Editing a minibinder against cysteine dioxygenase type I

The target is cysteine dioxygenase type I from Pseudonocardiaceae.

Target sequence: MAVQTRPAQLRDLVDDYVARRDEWSAHVRFDLTERYFSRLYRDDSVEVWLICWDLGQDTLLHDHGGSVGAFAVASGQLIEDFGDTTQEGLRTRRHRSGDSVAFGPTYLHNLVNVGMEPAISIHAYSEPLTSMNFYCWLPSGIHHLRQVPCDTPEPDTTALEATAARLREAAV

Starting binder: LREFVEKIVEIARRKLKLNPYQEYMFRQMLKELIRKLKRRKPGEPIRMKFKIPTDDGGWIVFFIELKGDKLTLEIEVVR

Structure prediction before any mutation:
């Protein structure tokens, strides 16, 4: 089967995409109700996505179903909470325009735009996505919610978000 | 929009020292506030209550009110 591209190579790839604005600028859209996403590239081993974040848009805490990846912020800022399935809690970092990160198959994270302007990020995955696991962070630790088959980085998580909110209320 | 969010952050950081989980919950509050501000009709007041758990089983409670251009933030620690 296809050879999995290494995280460092994926980071180089997303950094290159950020530098070549003409390859993605025509794909930029902001949806008022949910994150906008558009596939920039796909082959058997790698896929690349553009994600546009209006103010207040975020992801639920997730992994990438065993795929490795990288992302870079092309415009604006995103806050990331991150860790892996072996840890009790998450760490937090801010990504400014030009920042990038690569990650392995057990990486958990969420991203949120609580900044002052819309944000744009470019994400690469190897192998291309086939599922994600979703989690919520509780005072007692990281709680698995559900595995979701998907072939985009943005499956509908509305019901899972409601479940996470209920769990956070109950955990106190 | 921007100035209200920035003011909330400034006041909270001055008055509170949040642990990592509480920082995460604070960002959930900011997300909710941003949604309300984006949907706000001219002259419509915003009133919002948000709770973040403390390590000792209590709460940090945020009361946010926007009337006209006047923003009020109250923070209460409840045991």
């Amino acid at each position: 089967m296809a050879v999995q591209t290494r995280p460092a190579q994926l980071r180089d790839l997303v950094d290159d995409y950020v530098a070549r604005r003409d390859e993605w600028s025509a794909h930029v859209r902001f949806d008022l109700t949910e994150r906008y996403f558009s596939r920039l590239y796909r082959d058997d081993s790698v896929e690349v996505w553009l994600i546009c974040w209006d103010l207040g848009q975020d992801t639920l805490l997730h992994d990438h179903g065993g795929s490795v990846g990288a992302f870079a912020v092309a415009s604006g800022q995103l806050i990331e909470d991150f860790g892996d399935t072996t840890q009790e809690g998450l760490r937090t970092r801010r990504h400014r325009s030009g920042d990038s990160v690569a990650f392995g198959p057990t990486y958990l994270h969420n991203l949120v735009n609580v900044g002052m302007e819309p944000a744009i990020s470019i994400h690469a995955y190897s192998e291309p996505l086939t599922s994600m696991n979703f989690y919520c962070w509780l005072p007692s630790g990281i709680h698995h919610l559900r595995q979701v088959p998907c072939d985009t980085p943005e499956p509908d998580t509305t019901a899972l978000e409601a479940t996470a909110a209920r769990l956070r209320e109950a955990a106190v | 929009l921007r100035e209200f969010v920035e003011k909330i952050v400034e006041i909270a950081r001055r008055k509170l020292k949040l642990n990592p989980y509480q920082e995460y919950m604070f960002r959930q509050m900011l997300k909710e506030l941003i949604r309300k501000l984006k949907r706000r009709k001219p002259g419509e007041p915003i009133r919002m209550k948000f709770k973040i758990p403390t390590d000792d089983g209590g709460w940090i409670v945020f009361f946010i009110e926007l009337k006209g251009d006047k923003l009020t933030l109250e923070i209460e620690v409840v045991r």

All structures here are modelled, and every effect on binding is predicted from those models rather than measured.

Round 1. Q: With R to T at position 27, is the binder predicted to retain, exceed or fall short of the starting design's binding? A: It exceeds it. Threonine stays against target I79 but gives up arginine's salt bridge with D81 and hydrogen bond to T92. Meanwhile, binder Y24 gains a hydrogen bond to target R168, K31 reaches target V112, and R35 bonds to the target's G56 backbone. Perhaps the shorter side chain lets the helix settle differently. This becomes the reference, our best design so far.

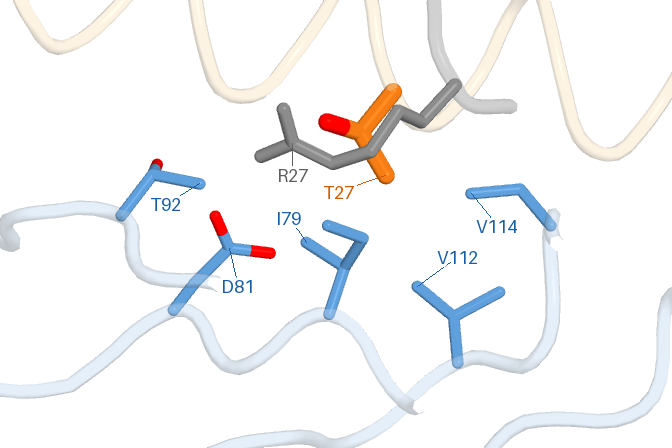
R to T at position 27 near target I79, D81 and T92, with the old side chain gray, the new one orange and target residues blue. The close-ups each come from a single predicted structure, whose polar contacts are dashed; the text goes by what most predictions agree on, which may be fewer bonds.

Round 2. Q: Does Y to D at position 24 improve predicted binding? A: No, it makes it far worse. The tyrosine lies against target D81, W137 and R168; with aspartate, no reliable bound arrangement emerges. Losing the ring and putting negative charge near D81 may both hurt.

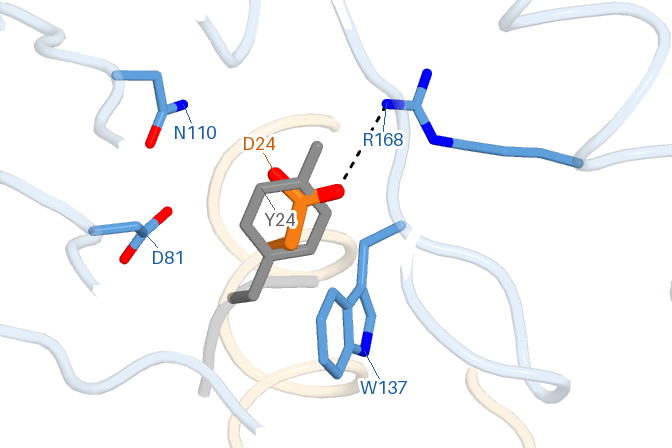
Y to D at position 24, with target D81, W137 and R168.

Round 3. Q: What is the predicted outcome of L to M at position 1? A: A reduction. The binder's first residue only grazes the target, at M116 before and L55 after, and binder R35 loses its packing against target G56. These small changes do not clearly explain the result.

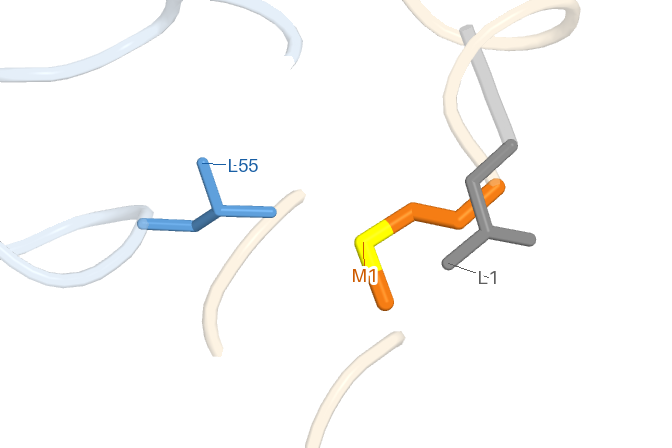
L to M at position 1, with target L55.

Round 4. Q: How would you describe the predicted impact of Y to M at position 21 with Q to R at position 28? A: Strongly negative, most likely. Methionine keeps target W137 and L138 but loses P139. Arginine, replacing a glutamine that hardly touched the target, pairs with D58 but brings its positive charge near R168. Binder Y24 also loses its hydrogen bond to that target arginine. Either edit could be responsible.

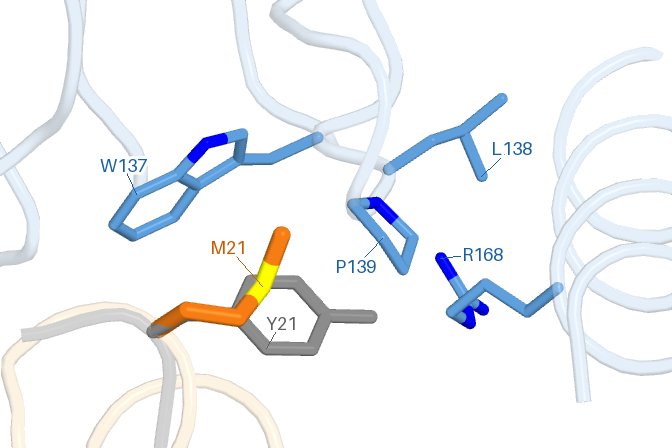
Y to M at position 21, with target W137, L138 and P139.

Round 5. Q: Is Q to H at position 28 with W to Y at position 59 a predicted gain or loss? A: Seemingly neither. Histidine only brushes target R168, as glutamine brushed D58 and N110. On the binder's second strand, tyrosine rests against target V172 as tryptophan did, so either ring may serve. The reference stays.

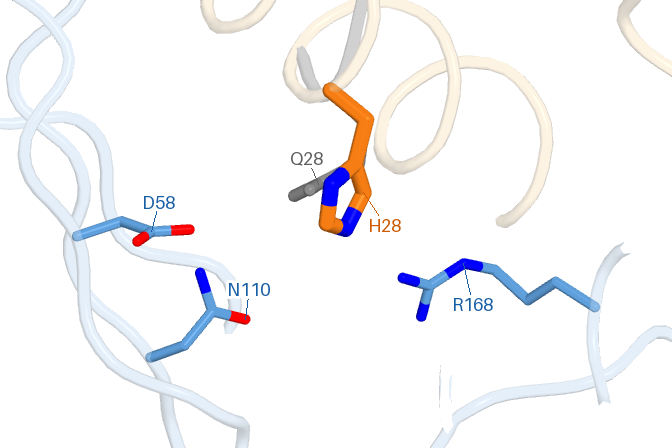
Q to H at position 28, with target D58, N110 and R168.

Round 6. Q: Should K to N at position 31 retain, exceed or fall short of the reference's predicted binding? A: It falls far short. Asparagine still meets target G56 and V112, but a hydrogen bond replaces the salt bridge to D58. Binder T27 loses target I79, and R35 no longer nestles against target G56. A short polar amide may fit this spot poorly.

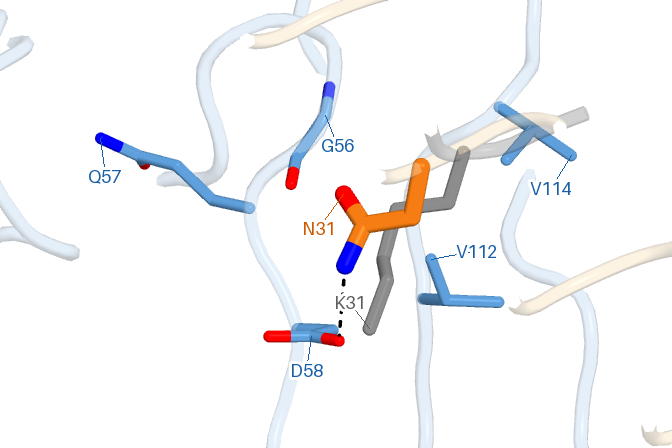
K to N at position 31, with target G56, D58 and V112.

Round 7. Q: Does Y to M at position 24 improve modelled binding? A: No, it worsens it. Methionine covers the same target residues, D81, W137 and R168, but has no hydroxyl to bond with R168. Greasy bulk alone seems an incomplete substitute for tyrosine.

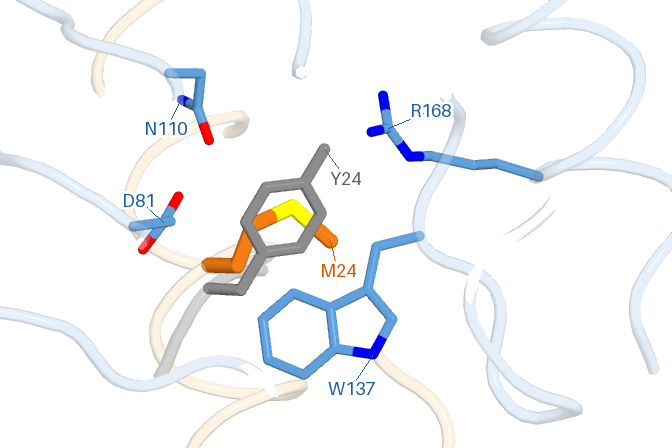
Y to M at position 24, with target D81, W137 and R168.

Round 8. Q: What is the computed outcome of Y to W at position 21? A: A large reduction. Tryptophan keeps target W137, L138 and P139, and even bonds to the W137 backbone. Farther along the helix, however, binder T27 loses target I79, while K31 and R35 lose contacts with target G56. The larger ring may shift the whole helix.

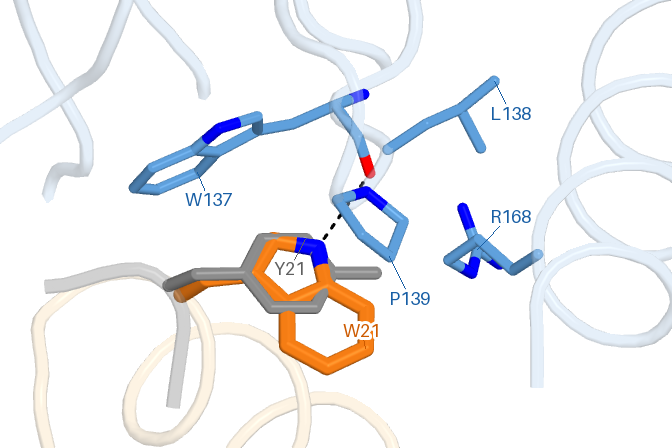
Y to W at position 21, with target W137, L138 and P139.

Round 9. Q: What impact would you expect from P to V at position 20 with I to T at position 34? A: A strongly negative one, by prediction. Valine sits against target W137, which proline only skimmed. Threonine touches target L55 and G56 but lacks isoleucine's contacts with V114 and M116. A smaller, polar residue on that hydrophobic patch is a plausible cause, though neither edit is tested alone.

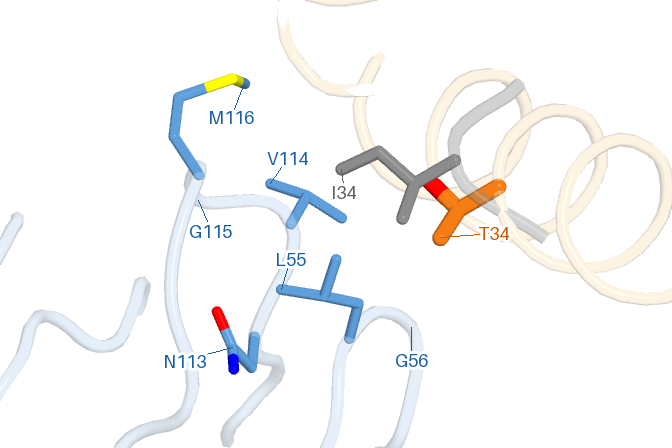
I to T at position 34, with target L55, G56, V114 and M116.

Round 10. Q: In your view, is Y to V at position 21 with K to H at position 38 a gain or a loss? A: Seemingly a wash in the prediction. Valine still reaches target W137, L138 and P139. Histidine stays beside target L55, without lysine's bond to its backbone, and trades the D54 salt bridge for a hydrogen bond. Binder R39 gains a bond to the target's L32 backbone as Y24 loses its bond to target R168, so the changes may cancel. Neither edit is kept.

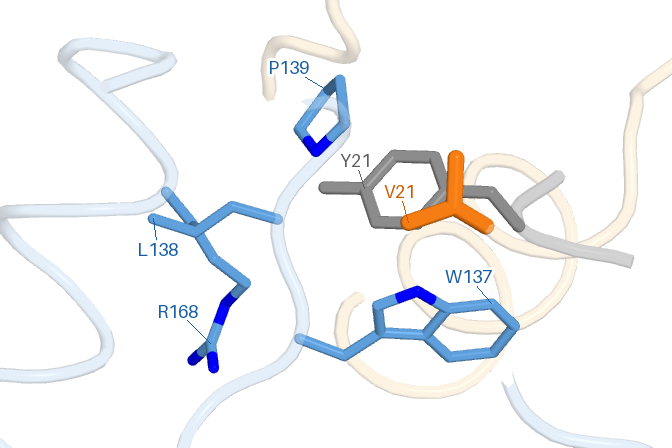
Y to V at position 21, with target W137, L138 and P139.

Round 11. Q: Does Y to L at position 21 with K to L at position 38 retain, exceed or fall short of the reference's predicted binding? A: It falls short. Binder L21 holds target W137 and P139 but loses L138. Binder L38 touches target L55 but can bond to neither its backbone nor D54. Losing that polar partner for D54 may matter, but the edits cannot be separated.

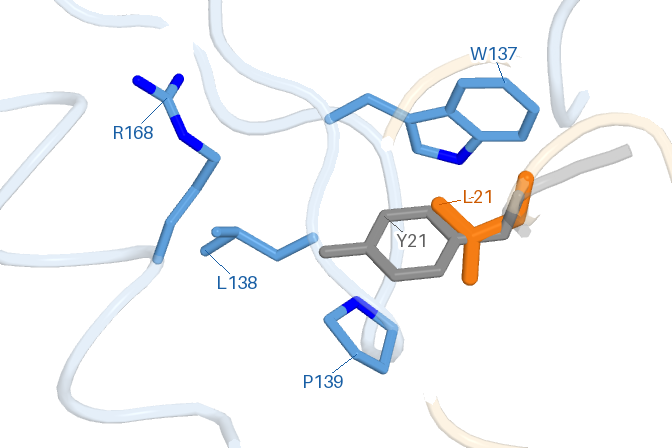
Y to L at position 21, with target W137, L138 and P139.

Round 12. Q: Does T to F at position 27 improve predicted binding? A: No, it makes it much worse. The ring keeps target I79 and adds V114, but binder K31 loses target G56 and V112, and R35 loses its bond to the target's G56 backbone. Rigid bulk here may prop the helix away from that loop.

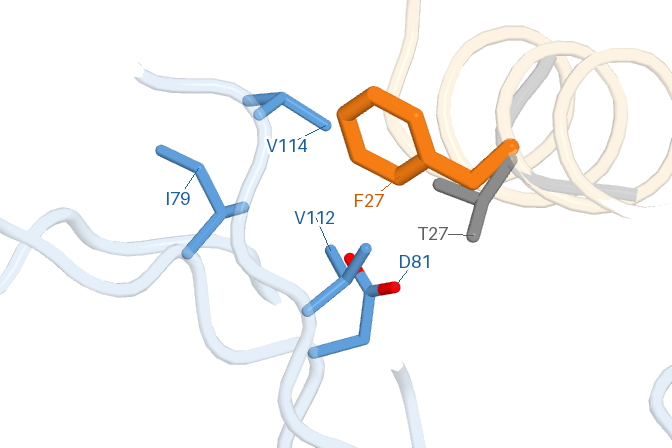
T to F at position 27, with target I79 and V114 and the old binder laid onto the new pose.

Round 13. Q: What is the modelled outcome of Y to R at position 24? A: A large reduction. Arginine forms a salt bridge with target D81, but tyrosine's contacts with W137 and R168 vanish and the binder docks differently. A charge pair apparently cannot replace the ring and its hydroxyl.

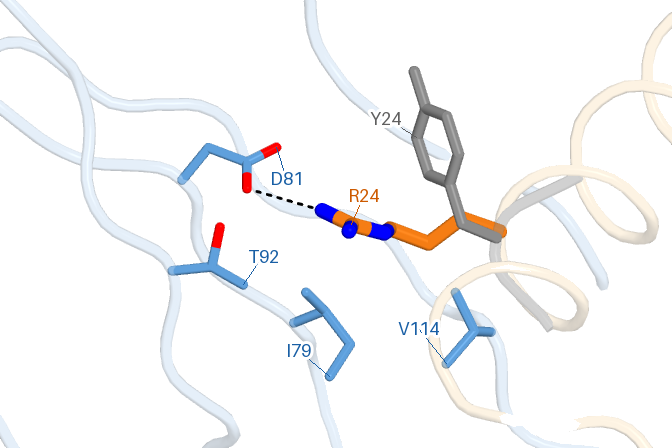
Y to R at position 24, with target D81 and T92 and the old binder laid onto the new pose.

Round 14. Q: How would you describe the computed impact of Y to W at position 21 with E to D at position 23? A: Very negative, most likely. Either acid at position 23 scarcely reaches target T92. Tryptophan again bonds to the target's W137 backbone while binder T27 and K31 lose target I79 and G56, respectively. Round 8 suggests that tryptophan alone is enough to explain the drop.

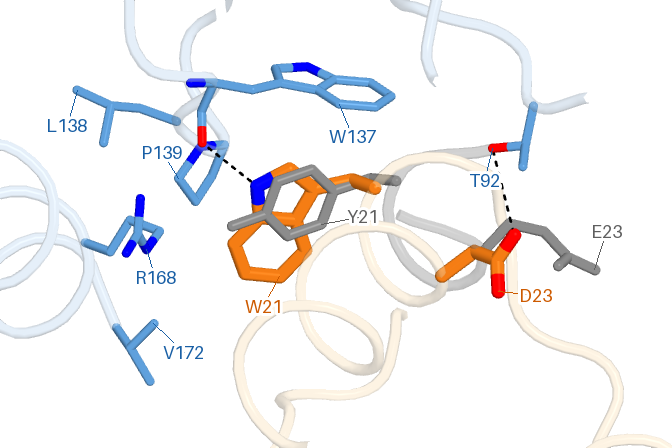
Y to W at position 21 and E to D at position 23, with target T92, W137, L138 and P139.

Round 15. Q: Is P to R at position 20 with K to A at position 31 a predicted gain or loss? A: Seemingly a large gain. Arginine lies along target R91 and W137, where proline made little contact. Alanine keeps target G56 while giving up V112 and the D58 salt bridge, and binder K38 and R39 now reach target L32. The salt bridge is thus dispensable in this combination, so its loss may not be the whole story of round 6. Neither edit can take sole credit, and both enter the new reference.

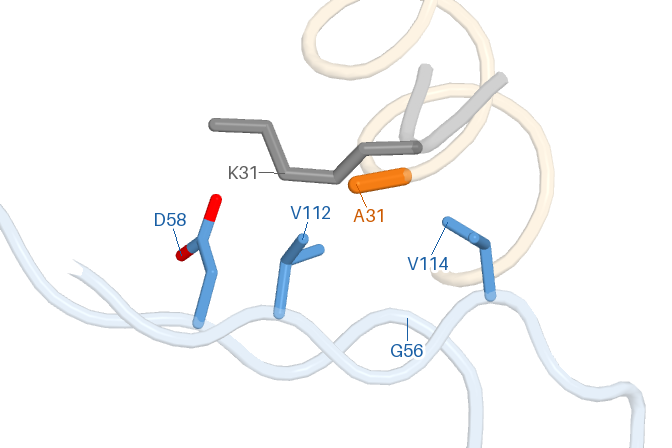
K to A at position 31, with target G56, D58 and V112.

Round 16. Q: Does T to R at position 27 retain, exceed or fall short of the new reference's predicted binding? A: It retains it. Arginine swaps threonine's contact with target V114 for packing with I79, a salt bridge to D81 and a hydrogen bond to T92. Binder L1 and R2 lose contacts with target M116, and R20 loses target W137, perhaps offsetting those gains. Threonine stays, though its advantage seems to depend on the surrounding sequence.

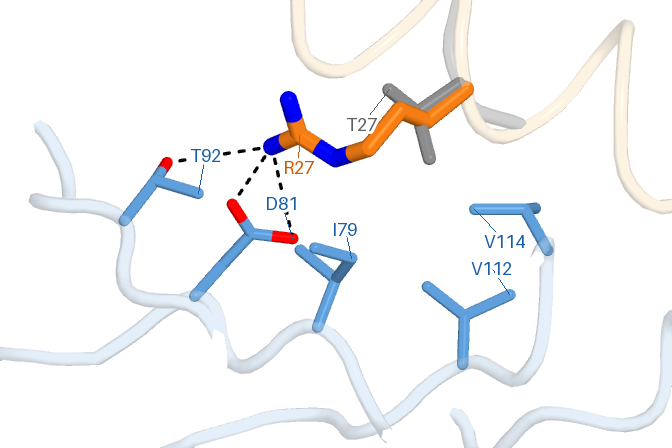
T to R at position 27, with target I79, D81, T92 and V114.

The best design comes from round 15. It carries R20, T27 and A31, and is predicted to bind far better than the start.

Final binder: LREFVEKIVEIARRKLKLNRYQEYMFTQMLAELIRKLKRRKPGEPIRMKFKIPTDDGGWIVFFIELKGDKLTLEIEVVR

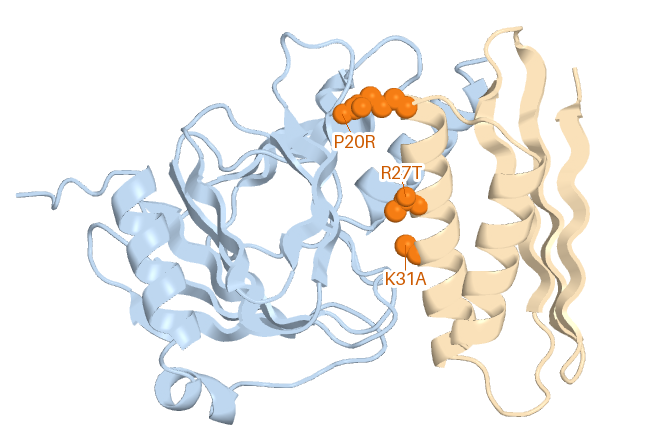
The final complex, with the target pale blue, the binder pale orange and side chains that differ from the start as orange spheres.

So what does this target want? The predictions favor an interface carried mainly by the binder's second helix. Position 24 calls for tyrosine, with its ring against target D81 and W137 and its hydroxyl bonded to R168. Binder Y21 covers target W137, L138 and P139, although valine is tolerated alongside histidine at 38. Arginine at 20 and alanine at 31 are favored as a pair, and position 27 accepts threonine or, with that pair, arginine.

Farther along, the models support hydrophobic I34 against target L55, V114 and M116, and a polar residue at 38 facing target D54. In the final model, binder R35 pairs with target D58, R39 bonds to the target's L32 and T33 backbone, and K51 pairs with target E169. The first helix leans on target M116, and an aromatic at 59 meets target V172.

The predictions argue against replacing binder Y24, and against methionine at 1, tryptophan at 21, phenylalanine at 27 and asparagine at 31. A new local contact is a poor bargain when the rest of the helix loses its hold.